Q: What is the target?

A: It is a carrier domain-containing protein from Holophagaceae, possibly just one domain of it, and the binder is a nanobody. Every structure and binding effect described here is computed, not measured.

Q: These are the starting sequences, each numbered sequentially rather than by an antibody scheme.

Target: MPPKTQDEILQWVRAALKTNFQLDPRSVHLDSNLFTDLGLDSIDEVELAQHMQEFTGRRLAPDDFRVLCTVEDVVLSVQKMLEA

Nanobody: QVQLQESGGGLVQPGGSLRLSCAASGSTISDYDMGWYRQDPGKGRELVALITTFGYTGYAGSVKGRFTISRDNAKNTVYLEMSSLKPEDTAVYYCNADLLYGDRYGEDFWGQGTQVTVSS

Where is the site?

A: It spans a helical surface of the target, including Q11, W12, R14, A15, K18, T19 and F55, and a loop containing P25, R26 and H29. The nanobody's CDR2 and framework residues Y37 and L47 meet the helical part, while CDR3 reaches the loop. Each step is compared with the template, the best design so far. Mutations are always in the nanobody.

Q: What do L50I in CDR2 and Y105E in CDR3 do?

A: Predicted binding is weaker. Isoleucine covers the target's A15 and K18 as leucine does, while glutamate loses tyrosine's faint contact with R14. The two effects cannot be separated, and the starting design remains the template.

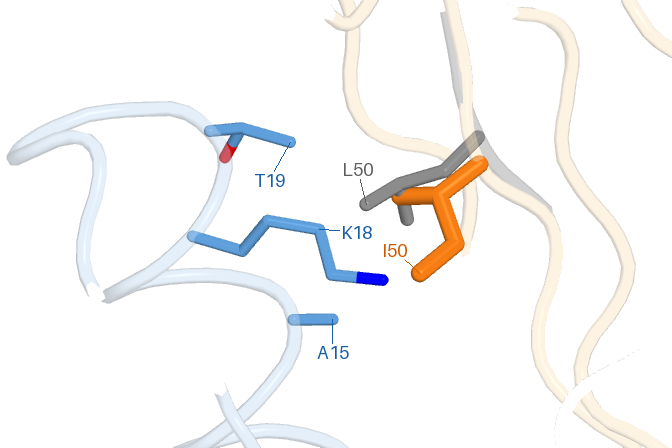
L50I beside target A15, K18 and T19, with the old side chain gray, the new one orange and the target's residues blue. Each close-up shows one of several predicted models, with close polar atoms joined by dashes; only those that persist from model to model count as bonds in the text.

Q: What about L100E with Y105W, both in CDR3?

A: Predicted affinity falls sharply, and the pair is dropped. In the template, L100 rests against the target's P25 and Y105 grazes R14, but the variant has no reliable pose. Charge beside a nonpolar proline or the larger indole ring could be responsible.

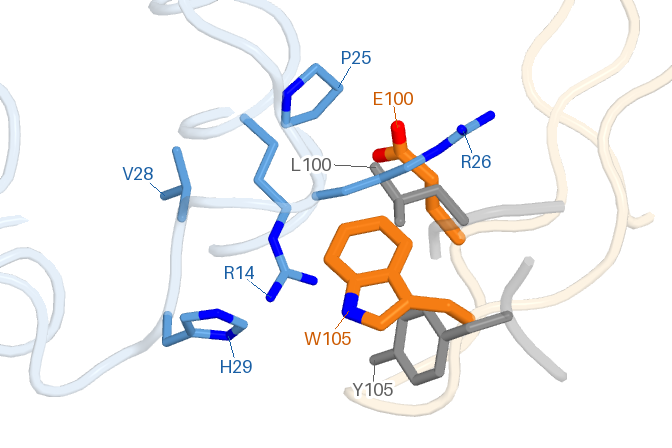
L100E and Y105W with target R14, P25, R26, V28 and H29.

Q: And L50Y in CDR2?

A: It is predicted to bind much more weakly, so leucine stays. No dependable placement emerges. Leucine lies against the target's A15 and K18, in a space that may be too tight for an aromatic ring.

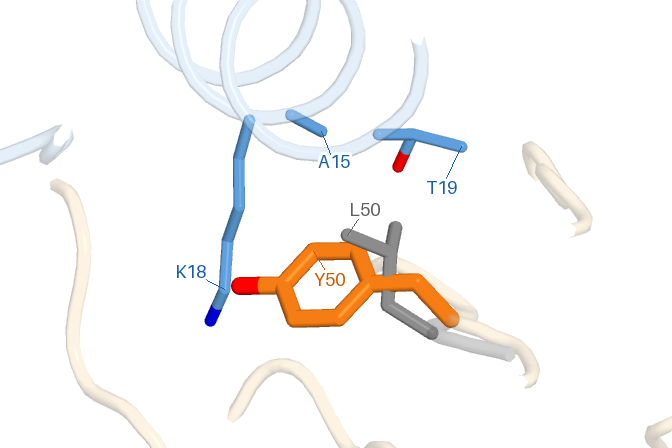
L50Y with target A15, K18 and T19.

Q: What does D108E do in CDR3?

A: Predicted binding is stronger, and this becomes the template. Both acids only brush the target's R26, so the contacts do not explain the gain. Glutamate's extra methylene might bring its charge nearer the arginine.

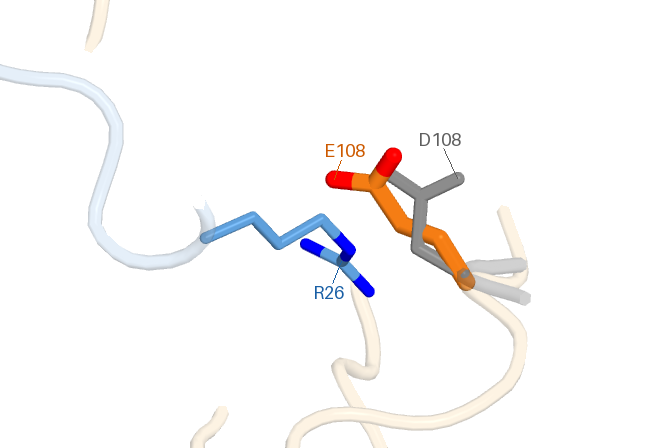
D108E with target R26.

Q: And D98L, also in CDR3?

A: Predicted affinity rises, and the mutation is kept. Aspartate's salt bridge to the target's R26 gives way to leucine lying against P25 and R26. Nearby, the nanobody's L100 moves from Q11 to those same residues, and its backbone hydrogen-bonds to R14. Hydrogen bonds from Y37 to K18 and from the D103 backbone to R14 disappear.

Proline's ring and arginine's hydrocarbon stem both offer nonpolar surface, and covering it seems worth more than an exposed ion pair.

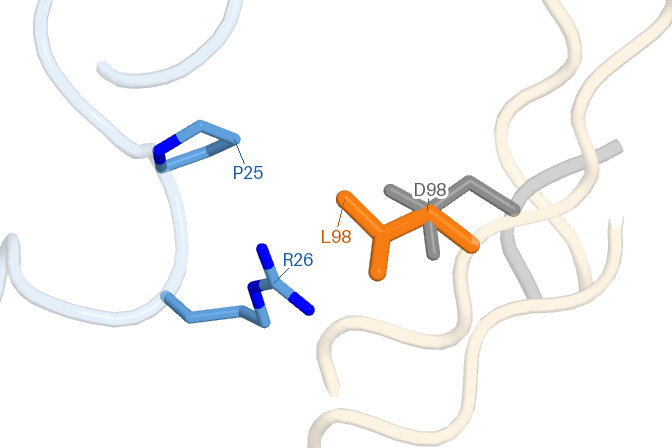
D98L with target P25 and R26.

Q: What happens with L100F in CDR3?

A: The variant is predicted to bind more weakly and is set aside. Phenylalanine sits against the target's Q11, giving up leucine's contacts with P25 and R26 and the backbone bond to R14. The nanobody's L98 also leaves R26. Although Y37 and D103 regain their hydrogen bonds, the ring appears to unsettle this template's nonpolar cluster.

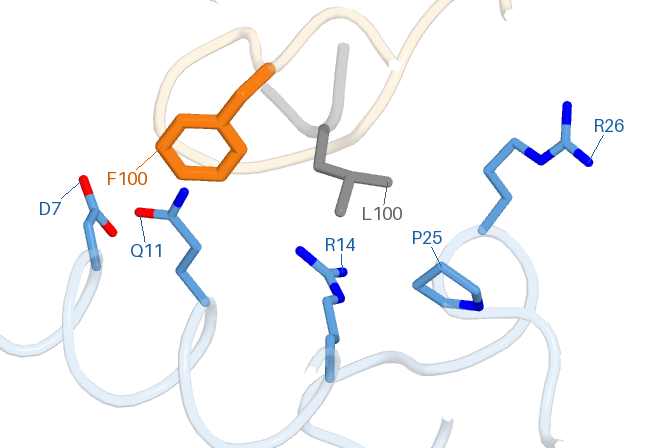
L100F with target D7, Q11, R14, P25 and R26.

Q: What about G106A in CDR3?

A: Predicted binding is about the same, so the template stands. Alanine meets the target's R26 more fully than glycine does. The target's R14 trades hydrogen bonds with L100 and Y105 for bonds with the G102 and D103 backbones and a salt bridge with D103, while L100 leaves P25. Gains and losses seem to cancel.

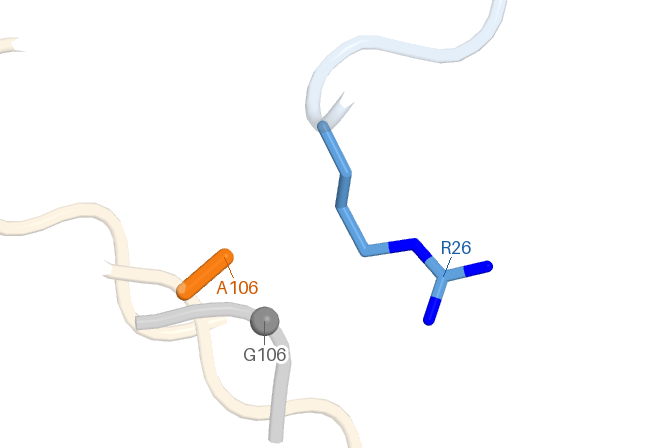
G106A with target R26.

Q: How do Y56V in CDR2 and Y105F in CDR3 fare?

A: Predicted affinity falls, and neither is kept. Y56 spans the target's W12, A15 and F55, whereas valine reaches only W12, which the nanobody's F54 no longer contacts. In this template Y105 lies against R14, R26 and H29 and hydrogen-bonds to R14 and the R26 backbone. Phenylalanine keeps the packing but, lacking a hydroxyl, loses the bonds. Either mutation could account for the drop.

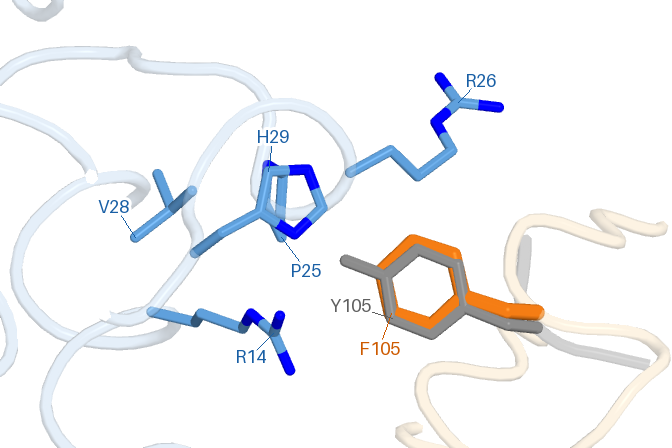
Y105F with target R14, P25, R26, V28 and H29.

Q: And Y56A with Y105G?

A: Predicted binding is far weaker, and both tyrosines stay. Alanine merely skims the target's W12 and F55, and glycine has only a trace of contact with R26. Hydrogen bonds gained elsewhere apparently cannot replace the surface the rings cover, though each ring's share is unknown.

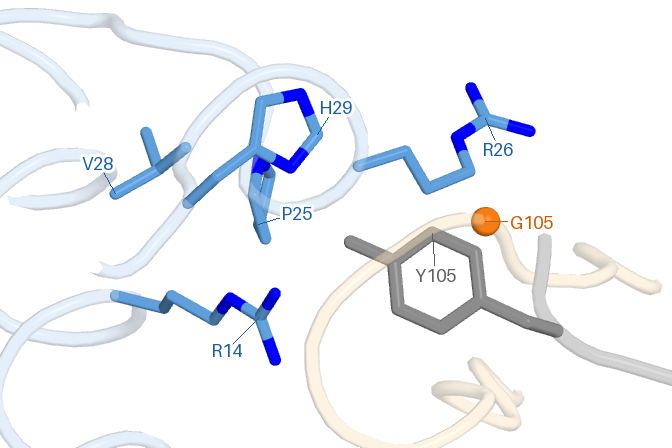
Y105G with target R14, P25, R26, V28 and H29.

Q: What does L100I do in CDR3?

A: Predicted affinity drops steeply, so the template is unchanged. Leucine contacts the target's P25 and R26 and bonds to R14 through its backbone; with isoleucine, the complex cannot be placed with confidence. The two are equally large, which suggests that branching next to the backbone suits this position poorly.

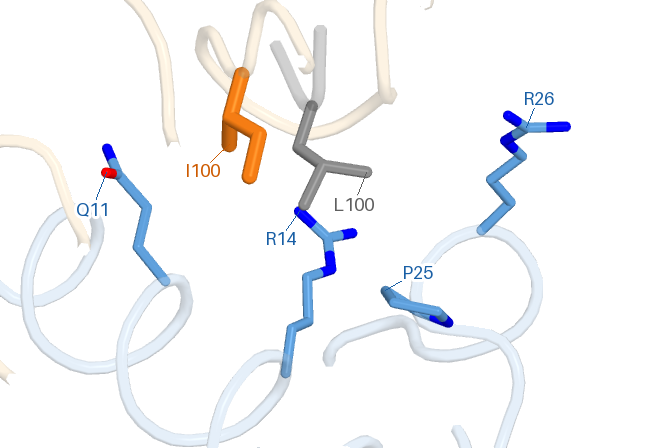
L100I with target Q11, R14, P25 and R26.

Q: What about T53S and Y59T in CDR2?

A: This pair is predicted to bind more weakly and is not carried forward. Serine preserves threonine's hydrogen bond to the target's Q11, and position 59 stays at the fringe of T19. The contacts leave the loss unexplained.

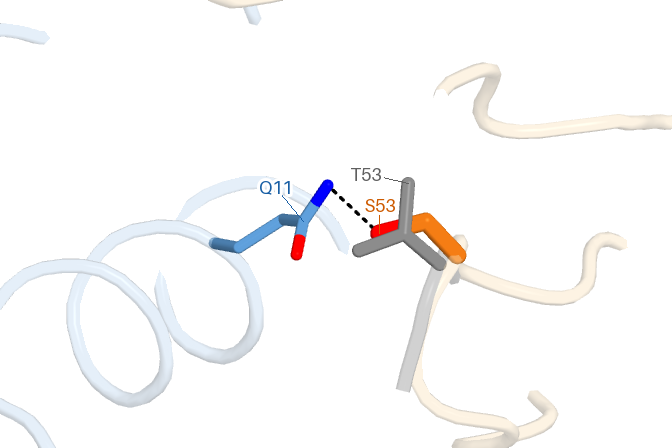
T53S with target Q11.

Q: And G58N in CDR2?

A: Predicted binding is much weaker, and glycine stays. It sits just within reach of the target's T19, while the asparagine variant has no trustworthy pose. There may be no room for that side chain, or the backbone may need glycine's flexibility.

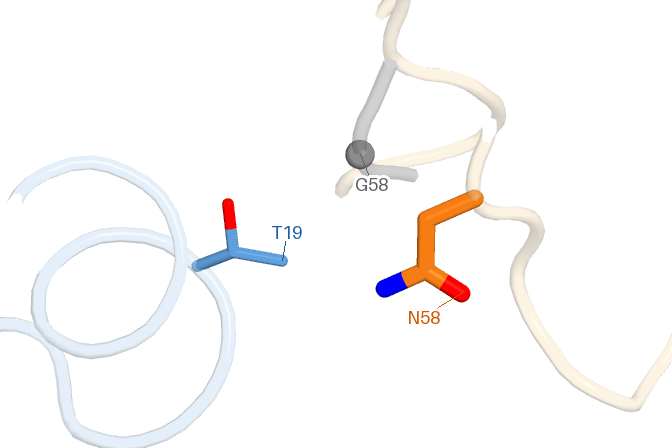
G58N with target T19.

Q: What happens with F54M in CDR2?

A: Predicted affinity falls a long way, and the mutation is discarded. Phenylalanine nestles among the target's P3, E8, Q11 and W12, but methionine leaves the binding mode uncertain. A flexible nonpolar chain is probably a poor substitute for a flat ring beside tryptophan.

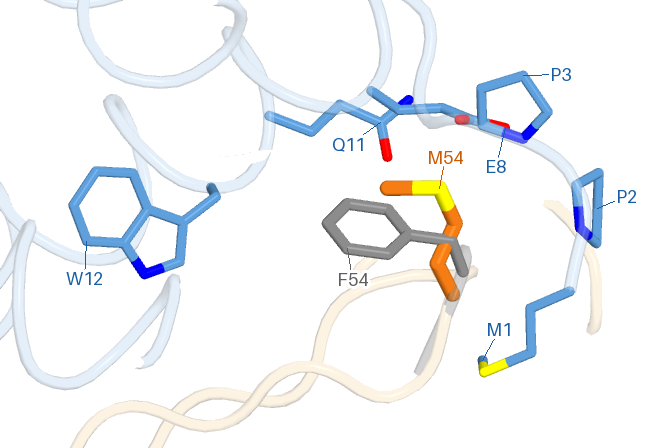
F54M with target P3, E8, Q11 and W12.

Q: What about Y56W in CDR2?

A: It is predicted to bind far more weakly, so tyrosine remains. Tryptophan keeps the contacts with the target's W12, A15 and F55 and adds A16, so contacts alone do not explain this. The larger ring may fit awkwardly.

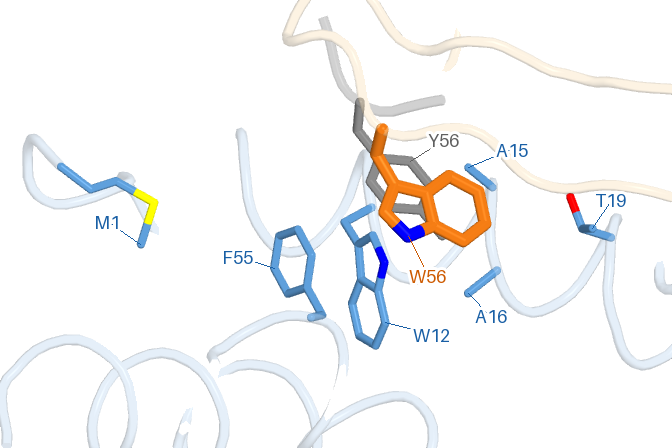
Y56W with target W12, A15, A16 and F55.

Q: And G55H in the same loop?

A: Predicted binding is weaker, and the template holds. Glycine grazes the target's M1, while histidine finds no lasting partner. The nanobody's Y56 gains a hydrogen bond to W12, and L100 loses its backbone bond to R14. The cost may lie in the shape of the CDR2 turn.

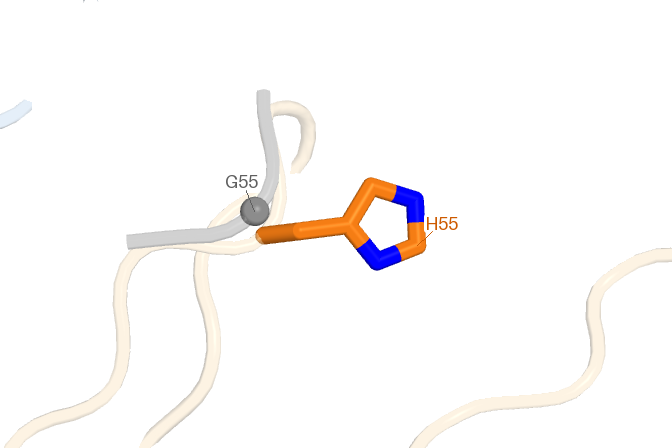
G55H, with no target residue close enough to be drawn.

Q: What does Y56M do?

A: Predicted affinity falls markedly, and methionine is not kept. Tyrosine's fit across the target's W12, A15 and F55 is replaced by an unresolved pose. Together with the tryptophan result, this suggests that the patch prefers tyrosine's particular shape.

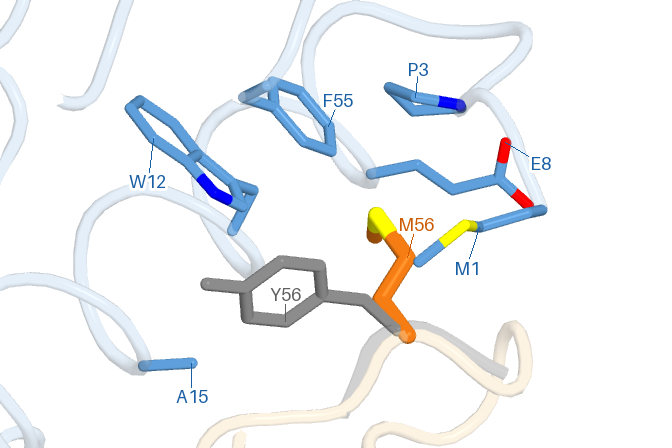
Y56M laid onto the earlier design's pose, with target W12, A15 and F55.

Q: What about L100F and G106A together in CDR3?

A: The variant is predicted to bind more tightly and becomes the template. Phenylalanine covers the target's P25 and R26, as leucine does, and also lies against R14. Alanine has no steady target contact, where glycine brushes R26. The G102 and D103 backbones bond to R14 in place of position 100, and D103 also bonds to H29. Y105 loses its hydrogen bonds and its contact with R14.

On the same template, L100F alone weakens predicted binding and G106A alone is neutral, so the gain belongs to the combination. Alanine may restrain CDR3 in a shape that seats the ring.

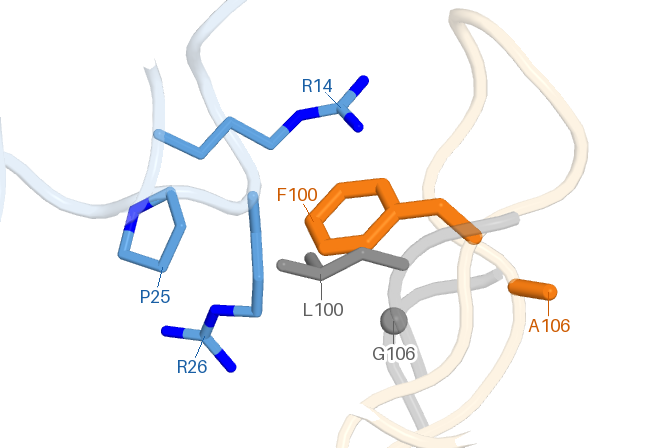
L100F and G106A with target R14, P25 and R26.

Q: And F54N in CDR2 with F100Y in CDR3?

A: Predicted binding is much weaker, and both phenylalanines stay. F54 contacts the target's E8, Q11, W12 and F55, while asparagine only skims E8. Tyrosine keeps R14 and P25 but loses R26, even as the nanobody's R104 gains a salt bridge to D31. Given the F54M result, losing that ring is a plausible cause, but F100Y may contribute.

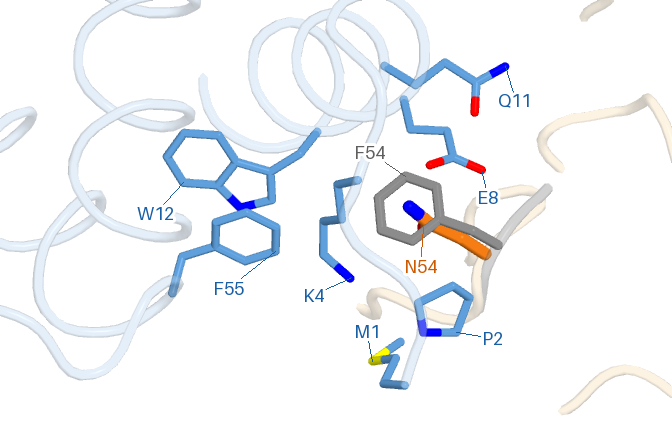
F54N with target E8, Q11, W12 and F55.

Q: Which design is best overall?

A: The one carrying D98L, L100F, G106A and D108E, all in CDR3. It is predicted to bind far more tightly than the start, with a confidently modelled interface.

Its sequence is: QVQLQESGGGLVQPGGSLRLSCAASGSTISDYDMGWYRQDPGKGRELVALITTFGYTGYAGSVKGRFTISRDNAKNTVYLEMSSLKPEDTAVYYCNALLFYGDRYAEEFWGQGTQVTVSS

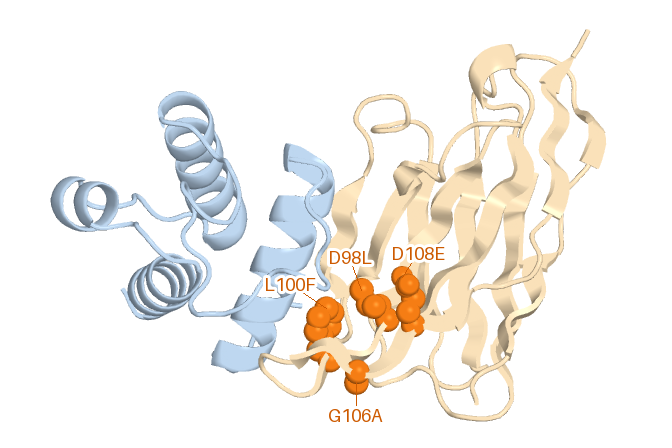
The final complex, with the target pale blue, the nanobody pale orange and the side chains that differ from the start as orange spheres.

Q: What does this target want from a binder?

A: On the helical surface, the predictions favor the nanobody's F54 and Y56 around the target's W12 and F55, a hydroxyl at position 53 for Q11, and leucine at 50 over A15 and K18. Framework Y37 and L47 also cover K18.

At the target's loop, they favor nonpolar cover for P25 and R26 from L98 and F100, the latter paired with A106. Y105 rests against R26, and E108 forms a salt bridge with it in the final model. The G102 and D103 backbones accept hydrogen bonds from R14, with D103 also engaging H29 and L30.

The predictions argue against tyrosine at 50, methionine at 54 or 56, tryptophan at 56, isoleucine at 100, and replacing the glycines at 55 and 58 with histidine and asparagine, respectively. Here, shape and the fit between neighboring residues appear to matter more than added bulk.